# Reading a minibinder's interface with geranyl transferase

The surface covered by this binder was mostly helical: a stretch of leucines, isoleucines and aromatic side chains, bordered by charged residues. It belonged to a geranyl transferase from Alphaproteobacteria, and the sequence shown may be just one domain of that protein.

Target sequence: MKNRLIKNTKKIDKFLINFLKQQKSSLLVKPMKYGVISGGKKIRSTIIFDIGKIFKLNEKRLINICAAVECIHSYSLIHDDLPCMDNDDFRRGKLSTHRKFGEATAVLAGSSLLTLAFEIITSKKNNLSSRQKSEIINLLANCSGHTDSYRFWFF

Starting minibinder, 79 residues: MSRKEKEKMMKELMMLRILLKLVIWQINKMENDEDLRKAEKELEEEYKYMLKNGVVEKKHLEPFKRKIKIAAEERRKKI

Predicted structure:
């Protein structure tokens, strides 16, 4: 597990860096990278890779889905750290995004990571069918929206 | 529920919902019963890993396991 965790984390980080590099540059790229690239261990993405491999899923599809999930996760953490939320100055021993870049930048970087997740899933280069994209988009929107993911015990 | 508990639950449940979609997509394409049984056996080892490492709560994993079992049984009827 540990070696796969490191390997898969590097693959997802490389994908995100390359995805952002292919887009028009903005002042938000650096704070977005700060939030999503320097995140913690990607144990849940590794489990998605491992189970996907059991069922012979294409790795390119898995990388895209995991990258989108990491973006949403990082968005939620950036916003939760804000002064109006948990008011945390540190996350895992580093300055929170708003302490490093300012509150307004952190709000925009968090929102941009949420929307980037949907850009990744809708990308033409990810080997997902239109139906698969629609299903994943709906799932991600429901999990990060006003209905709160903790209510999906009914799934 | 605290915000940190909600964050953990969101990550756990998002992962399980994604896995459910991915696995069911693939089960519905499988044409070999032996391959399906092998995949189910390997998946049971991943369930043990997830529980041992606190990645999922048992109460959330059980409905996921049931849905996979149903999908596999339904697929076996067609192959």
């Amino acid at each position: 597990m540990k070696n796969r965790l490191i390997k898969n984390t590097k693959k997802i980080d490389k994908f995100l860096i390359n995805f952002l590099k292919q887009q028009k540059s903005s002042l938000l790229v650096k704070p977005m990278k700060y939030g999503v690239i320097s995140g913690g261990k990607k144990i849940r993405s590794t489990i998605i890779f491992d189970i996907g491999k059991i069922f012979k899923l294409n790795e390119k599809r898995l990388i895209n889905i995991c990258a989108a999930v990491e973006c949403i996760h990082s968005y939620s953490l950036i916003h939760d750290d804000l002064p109006c939320m948990d008011n945390d100055d540190f996350r895992r021993g580093k300055l929170s995004t708003h302490r490093k870049f300012g509150e307004a930048t952190a709000v925009l970087a968090g929102s941009s990571l949420l929307t980037l997740a949907f850009e990744i899933i809708t990308s033409k280069k990810n080997n997902l069918s239109s139906r698969q994209k629609s299903e994943i988009i709906n799932l991600l929107a429901n999990c990060s929206g006003h209905t709160d993911s903790y209510r999906f015990w009914f799934f | 529920m605290s915000r940190k508990e909600k964050e953990k639950m969101m990550k756990e449940l998002m992962m399980l919902r994604i896995l459910l979609k991915l696995v069911i997509w693939q089960i519905n394409k499988m044409e070999n019963d032996e391959d399906l049984r092998k995949a189910e056996k390997e998946l049971e080892e991943e369930y043990k890993y997830m529980l041992k490492n606190g990645v999922v709560e048992k109460k959330h994993l059980e409905p996921f396991k049931r849905k996979i079992k149903i999908a596999a049984e339904e697929r076996r009827k067609k192959i």

The binder lay against this surface mainly through its first two helices. Each round made one mutation in the template, meaning the best design so far. All structures and effects described here were computed, and none was measured.

## 1. F to Q at position 64

The binder's F64, in helix 3, had no steady contact with the target. For the complex, glutamine was predicted to be an affinity-reducing change.

Q64 made no steady contact either, and binder Y49 lost its packing on target I47. The phenylalanine may have supported the binder's own fold.

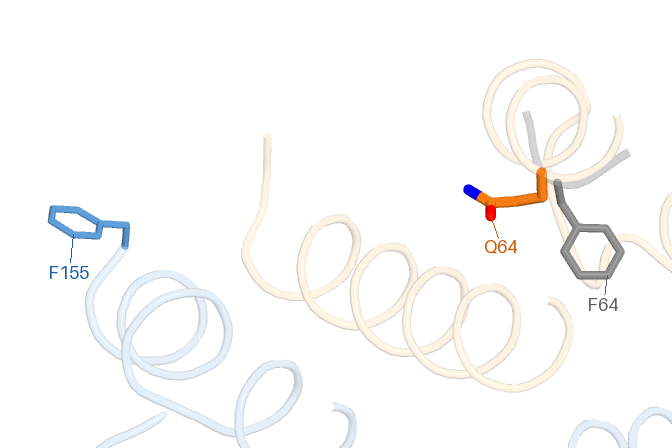
F to Q at position 64 near target F155, with the old side chain gray, the new one orange and target residues blue. Each close-up shows one of several predicted models, with close polar atoms joined by dashes; the description keeps to bonds found in a majority of the models.

## 2. I to L at position 27

In helix 1, the binder's I27 packed on target F55. The prediction flagged leucine as an affinity loss.

L27 still touched F55, but binder M30 no longer did. Isoleucine branches closer to the backbone than leucine, and that shape probably suited this hydrophobic contact better.

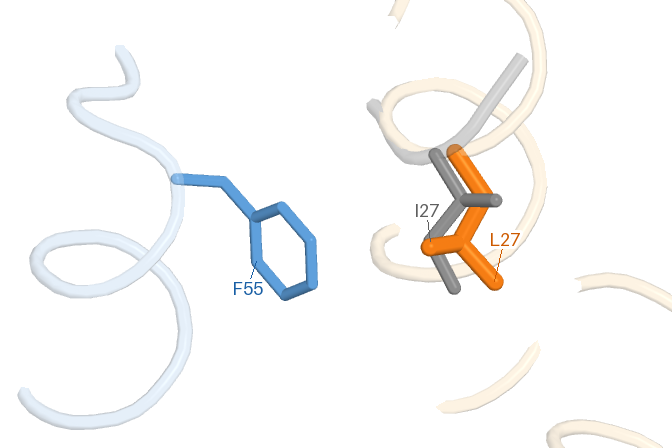
I to L at position 27, with target F55.

## 3. I to E at position 27

The same isoleucine, resting on target F55, next became glutamate. This variant was expected to bind far worse.

No reliable pose emerged, so there were no new contacts to read. A carboxylate is a poor partner for an aromatic face, which may explain why it cost more than leucine.

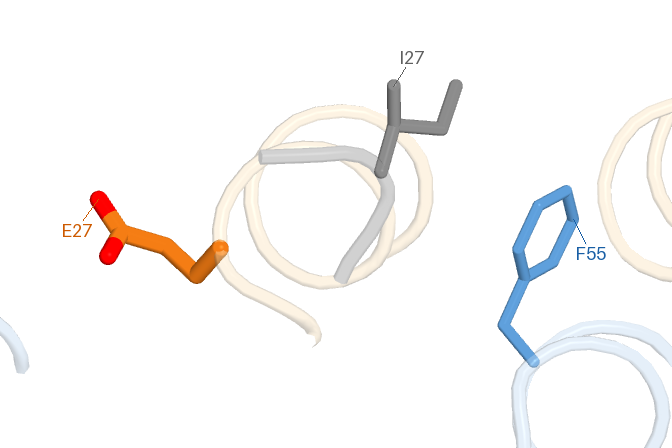
I to E at position 27, laid onto the template's pose, with target F55.

## 4. L to I at position 22

The binder's L22, in helix 1, packed on target L57. In the model, the isoleucine mutant looked like an improvement, and it became the template.

I22 touched both L57 and I65 of the target. Binder W25 gained those same two partners, and binder I18 reached target I48. The tighter hydrophobic cluster apparently outweighed the losses: binder K21's salt bridge and W25's packing with target E135, and binder M30's contact with target F55.

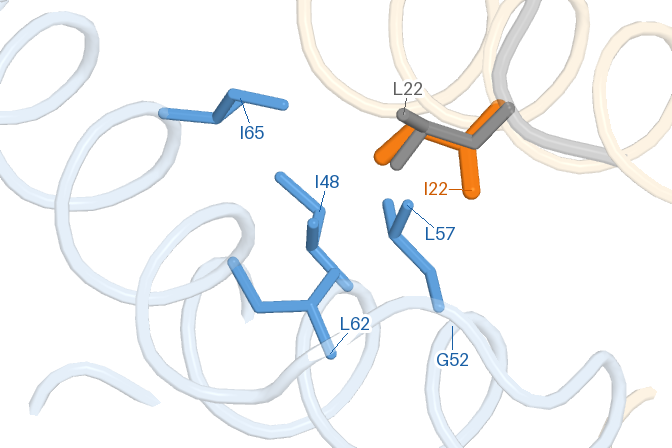
L to I at position 22, with target I48, G52, L57, L62 and I65.

## 5. M to R at position 10

In the new template, M10 of helix 1 only grazed target D148. Arginine was computed to be an affinity-enhancing change and was carried forward alongside I22.

R10 hydrogen-bonded to target S76. A long hydrogen-bond donor seemed to use this polar spot better than methionine had, even though binder K11 now sat near the like-charged target R44.

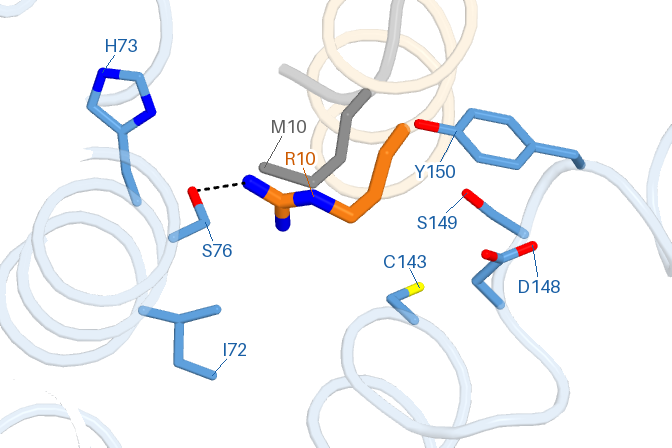
M to R at position 10, with target residues including H73, S76 and D148.

## 6. L to Y at position 43

The binder's L43, in helix 2, packed on target I51 and F55. Tyrosine drew a flag for a large predicted affinity loss.

Y43 kept both partners, and contacts elsewhere were both gained and lost, so these alone did not explain the drop. Perhaps the larger, hydroxyl-bearing ring fitted badly in a space suited to leucine.

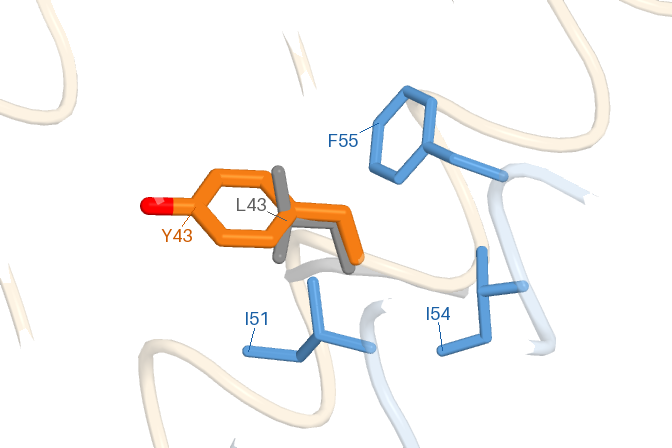
L to Y at position 43, with target I51, I54 and F55.

## 7. E to D at position 46

E46, in binder helix 2, formed a salt bridge with target R4, packed on I51 and lay near the like-charged D50. The aspartate variant was predicted to bind much worse.

The pose shifted. D46 touched target M1 and I47 and stayed near D50, but the R4 bridge was gone, as were binder R3's bridges to target D80 and D86. One methylene less probably left too little reach.

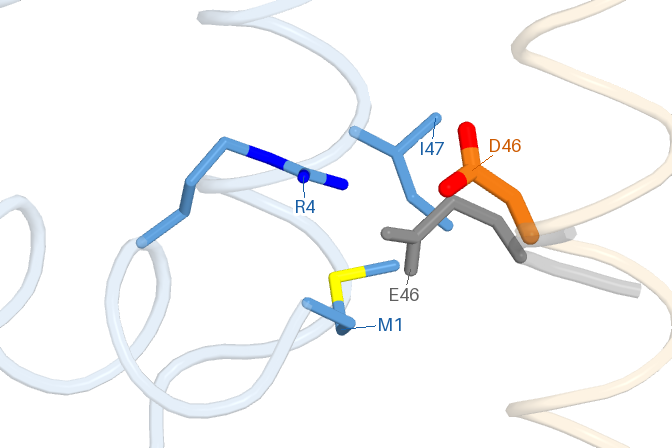
E to D at position 46, with the old binder laid onto the new pose, beside target M1, R4 and I47.

## 8. M to R at position 1

The binder's N-terminal M1 packed on target F154. The arginine mutant looked like a step backward in the prediction.

R1 found no steady partner, and binder Q26 lost a hydrogen bond to the backbone of target K56. Even at a chain end, a hydrophobic contact seemed worth keeping.

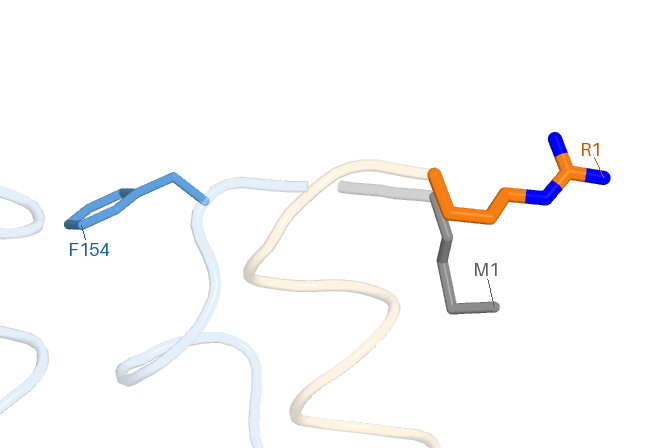
M to R at position 1, with target F154.

## 9. E to P at position 12

E12, within binder helix 1, just brushed target R44. Proline was modelled as an affinity-reducing change.

P12 had no steady contact, while binder M9 and K11 lost their packing on target Y150 and R44, respectively. Proline cannot donate a backbone hydrogen bond, so it likely distorted the helix that held those neighbours.

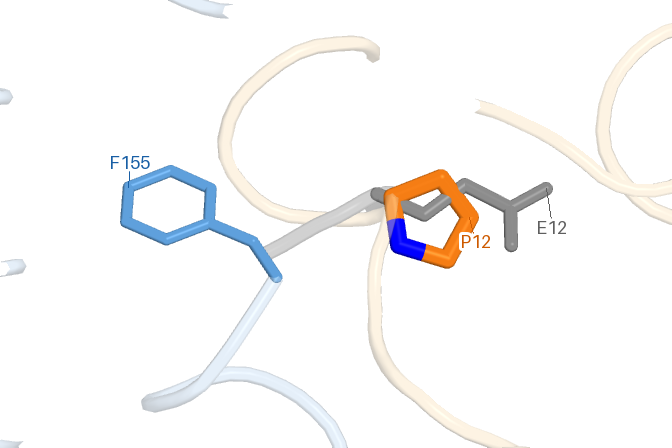
E to P at position 12, with target F155.

## 10. R to K at position 3

In helix 1, the binder's R3 formed salt bridges with target D80 and D86 and packed on M85. The prediction flagged lysine as a large affinity loss.

K3 contacted only D86, keeping that bridge, while binder R10 picked up one to D80. Arginine's broad guanidinium group can span two carboxylates, and lysine's single amine apparently could not replace it.

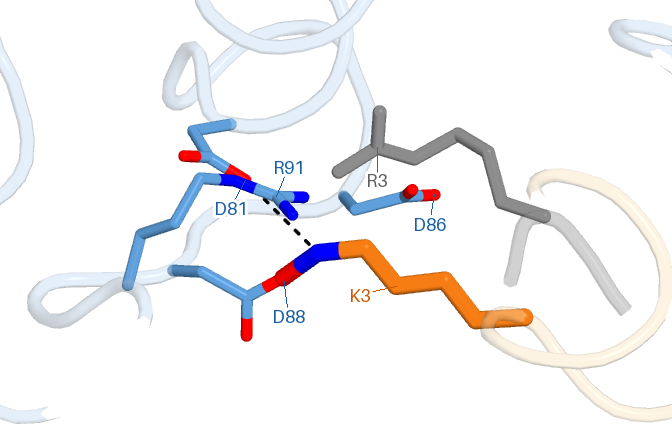
R to K at position 3, with the old binder laid onto the new pose, beside target D81, D86, D88 and R91.

## 11. E to M at position 42

The binder's E42, in helix 2, packed on target I54. With methionine, binding was expected to be weaker.

M42 lay on target D50 and I51 in a shifted pose, and binder R3 lost both salt bridges. The more hydrophobic side chain may have favored a new seating at the expense of distant contacts.

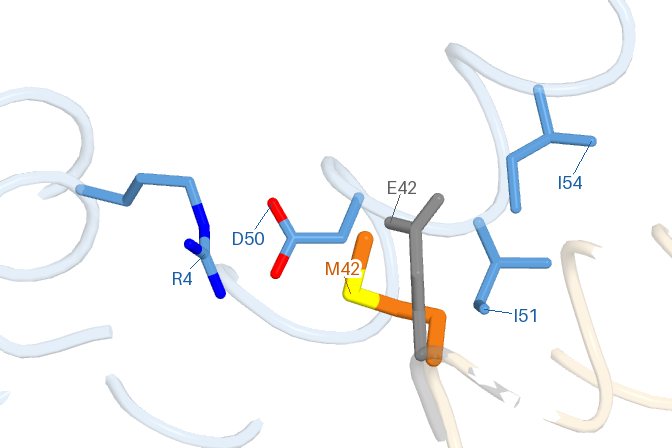
E to M at position 42, with the old binder laid onto the new pose, beside target R4, D50, I51 and I54.

## 12. M to E at position 15

M15, midway along binder helix 1, packed on target R44, I47 and I48. The glutamate mutant looked like a long step backward for predicted binding.

E15 touched target I48 and V69 and sat near E70, while binder I18 lost its contact with I48. Placing a negative charge among hydrophobic residues and beside another acid was the likely cost.

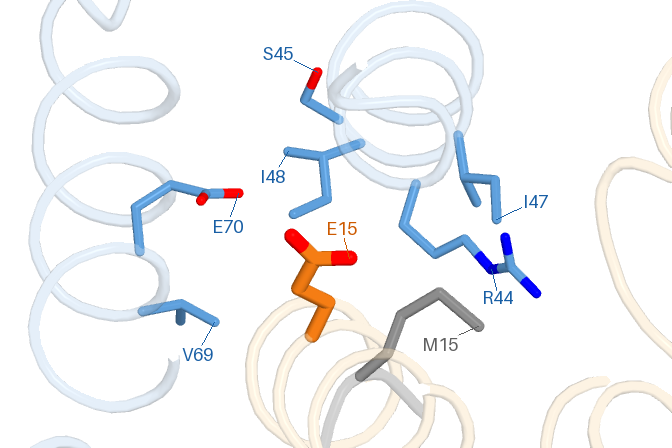
M to E at position 15, with target residues including R44, I47, I48, V69 and E70.

## 13. H to F at position 60

The binder's H60, in helix 3, made only glancing contact with target W153. Phenylalanine was computed to be roughly affinity-neutral, and the template stayed unchanged.

F60 packed on target W153 and F154 and made a backbone hydrogen bond to W153, which binder P63 also reached. Binder N53 lost target I43. Why the added contacts brought no clear gain was not evident.

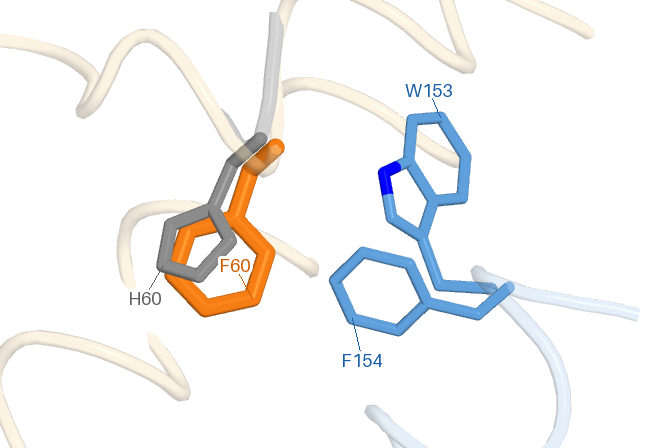
H to F at position 60, with target W153 and F154.

## 14. L to A at position 16

In helix 1, the binder's L16 packed on target W153. Alanine was flagged for a steep loss of predicted affinity.

A16 had no steady contact, and binder M9, M15 and W25 each lost a partner. A methyl group was probably too short to reach the tryptophan, loosening the fit along the helix.

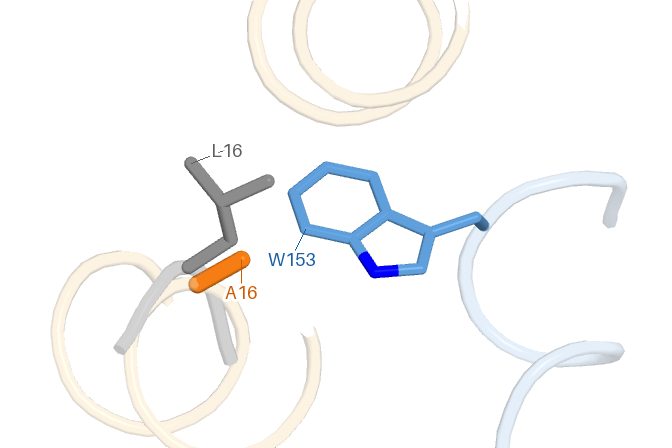
L to A at position 16, with target W153.

## 15. L to K at position 43

Binder L43, lying on target I51 and F55, was changed again. The lysine variant was predicted to bind far worse.

K43 kept I51 but lost F55, and binder I18 and Y49 lost target I48 and I47, respectively. Taken with the tyrosine result, this suggested a site that needed a compact, fully nonpolar side chain.

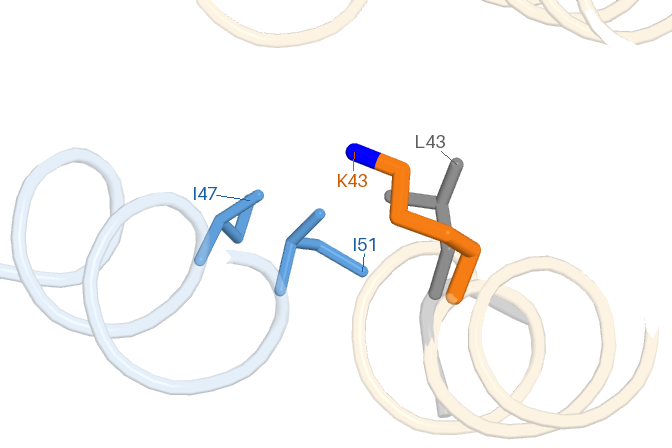
L to K at position 43, with the old binder laid onto the new pose, beside target I47 and I51.

## 16. N to R at position 53

N53, in binder helix 2, packed on target I43. In the model, the arginine mutant looked like a wash, and it was not kept.

R53 retained that contact, though binder V55 lost target I47. This position probably left room for a longer polar side chain.

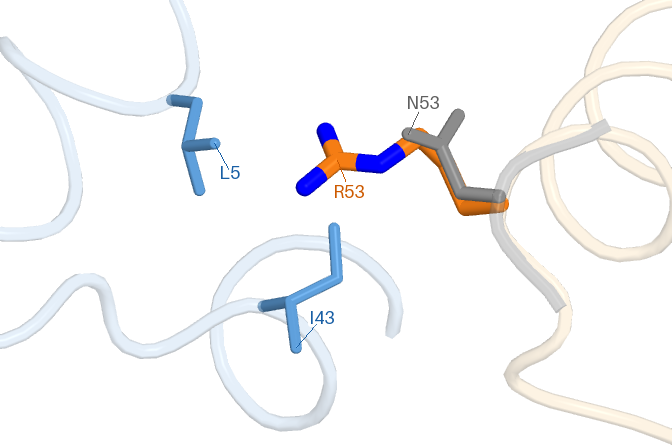
N to R at position 53, with target L5 and I43.

## What this target wants from a binder

The best design carried L to I at position 22 and M to R at position 10. It had a confidently modelled interface and was predicted to bind far better than the start.

Final sequence: MSRKEKEKMRKELMMLRILLKIVIWQINKMENDEDLRKAEKELEEEYKYMLKNGVVEKKHLEPFKRKIKIAAEERRKKI

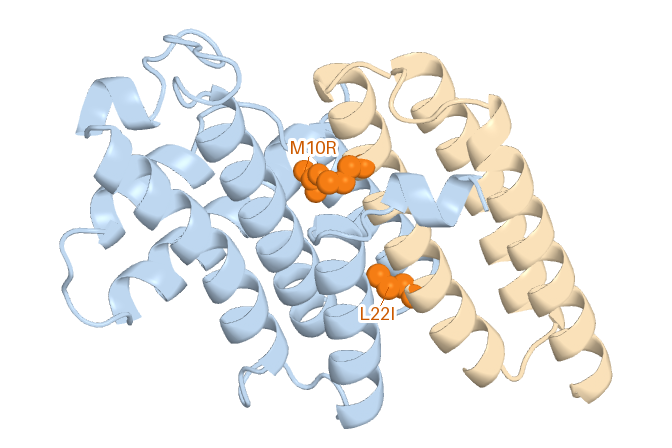
The final complex, with the target pale blue, the binder pale orange and side chains that differ from the start as orange spheres.

The predictions favored a closely fitted hydrophobic core: binder M15 on target I47 and I48, I22 with W25 on target L57 and I65, and I27 and L43 on target F55. Binder L16 and M1 covered target W153 and F154. Shape mattered, since isoleucine beat leucine at both 22 and 27.

At the polar edges, they favored long side chains: binder R3 for target D80 and D86, R10 for S76, and E46 for R4. Binder positions 53 and 60 tolerated the one change tried at each.

They disfavored charge at binder positions 1, 15, 27 and 43, tyrosine at 43, shorter side chains at 3, 16 and 46, and proline within helix 1. They also favored keeping E42, and even F64, which had no steady contact with the target.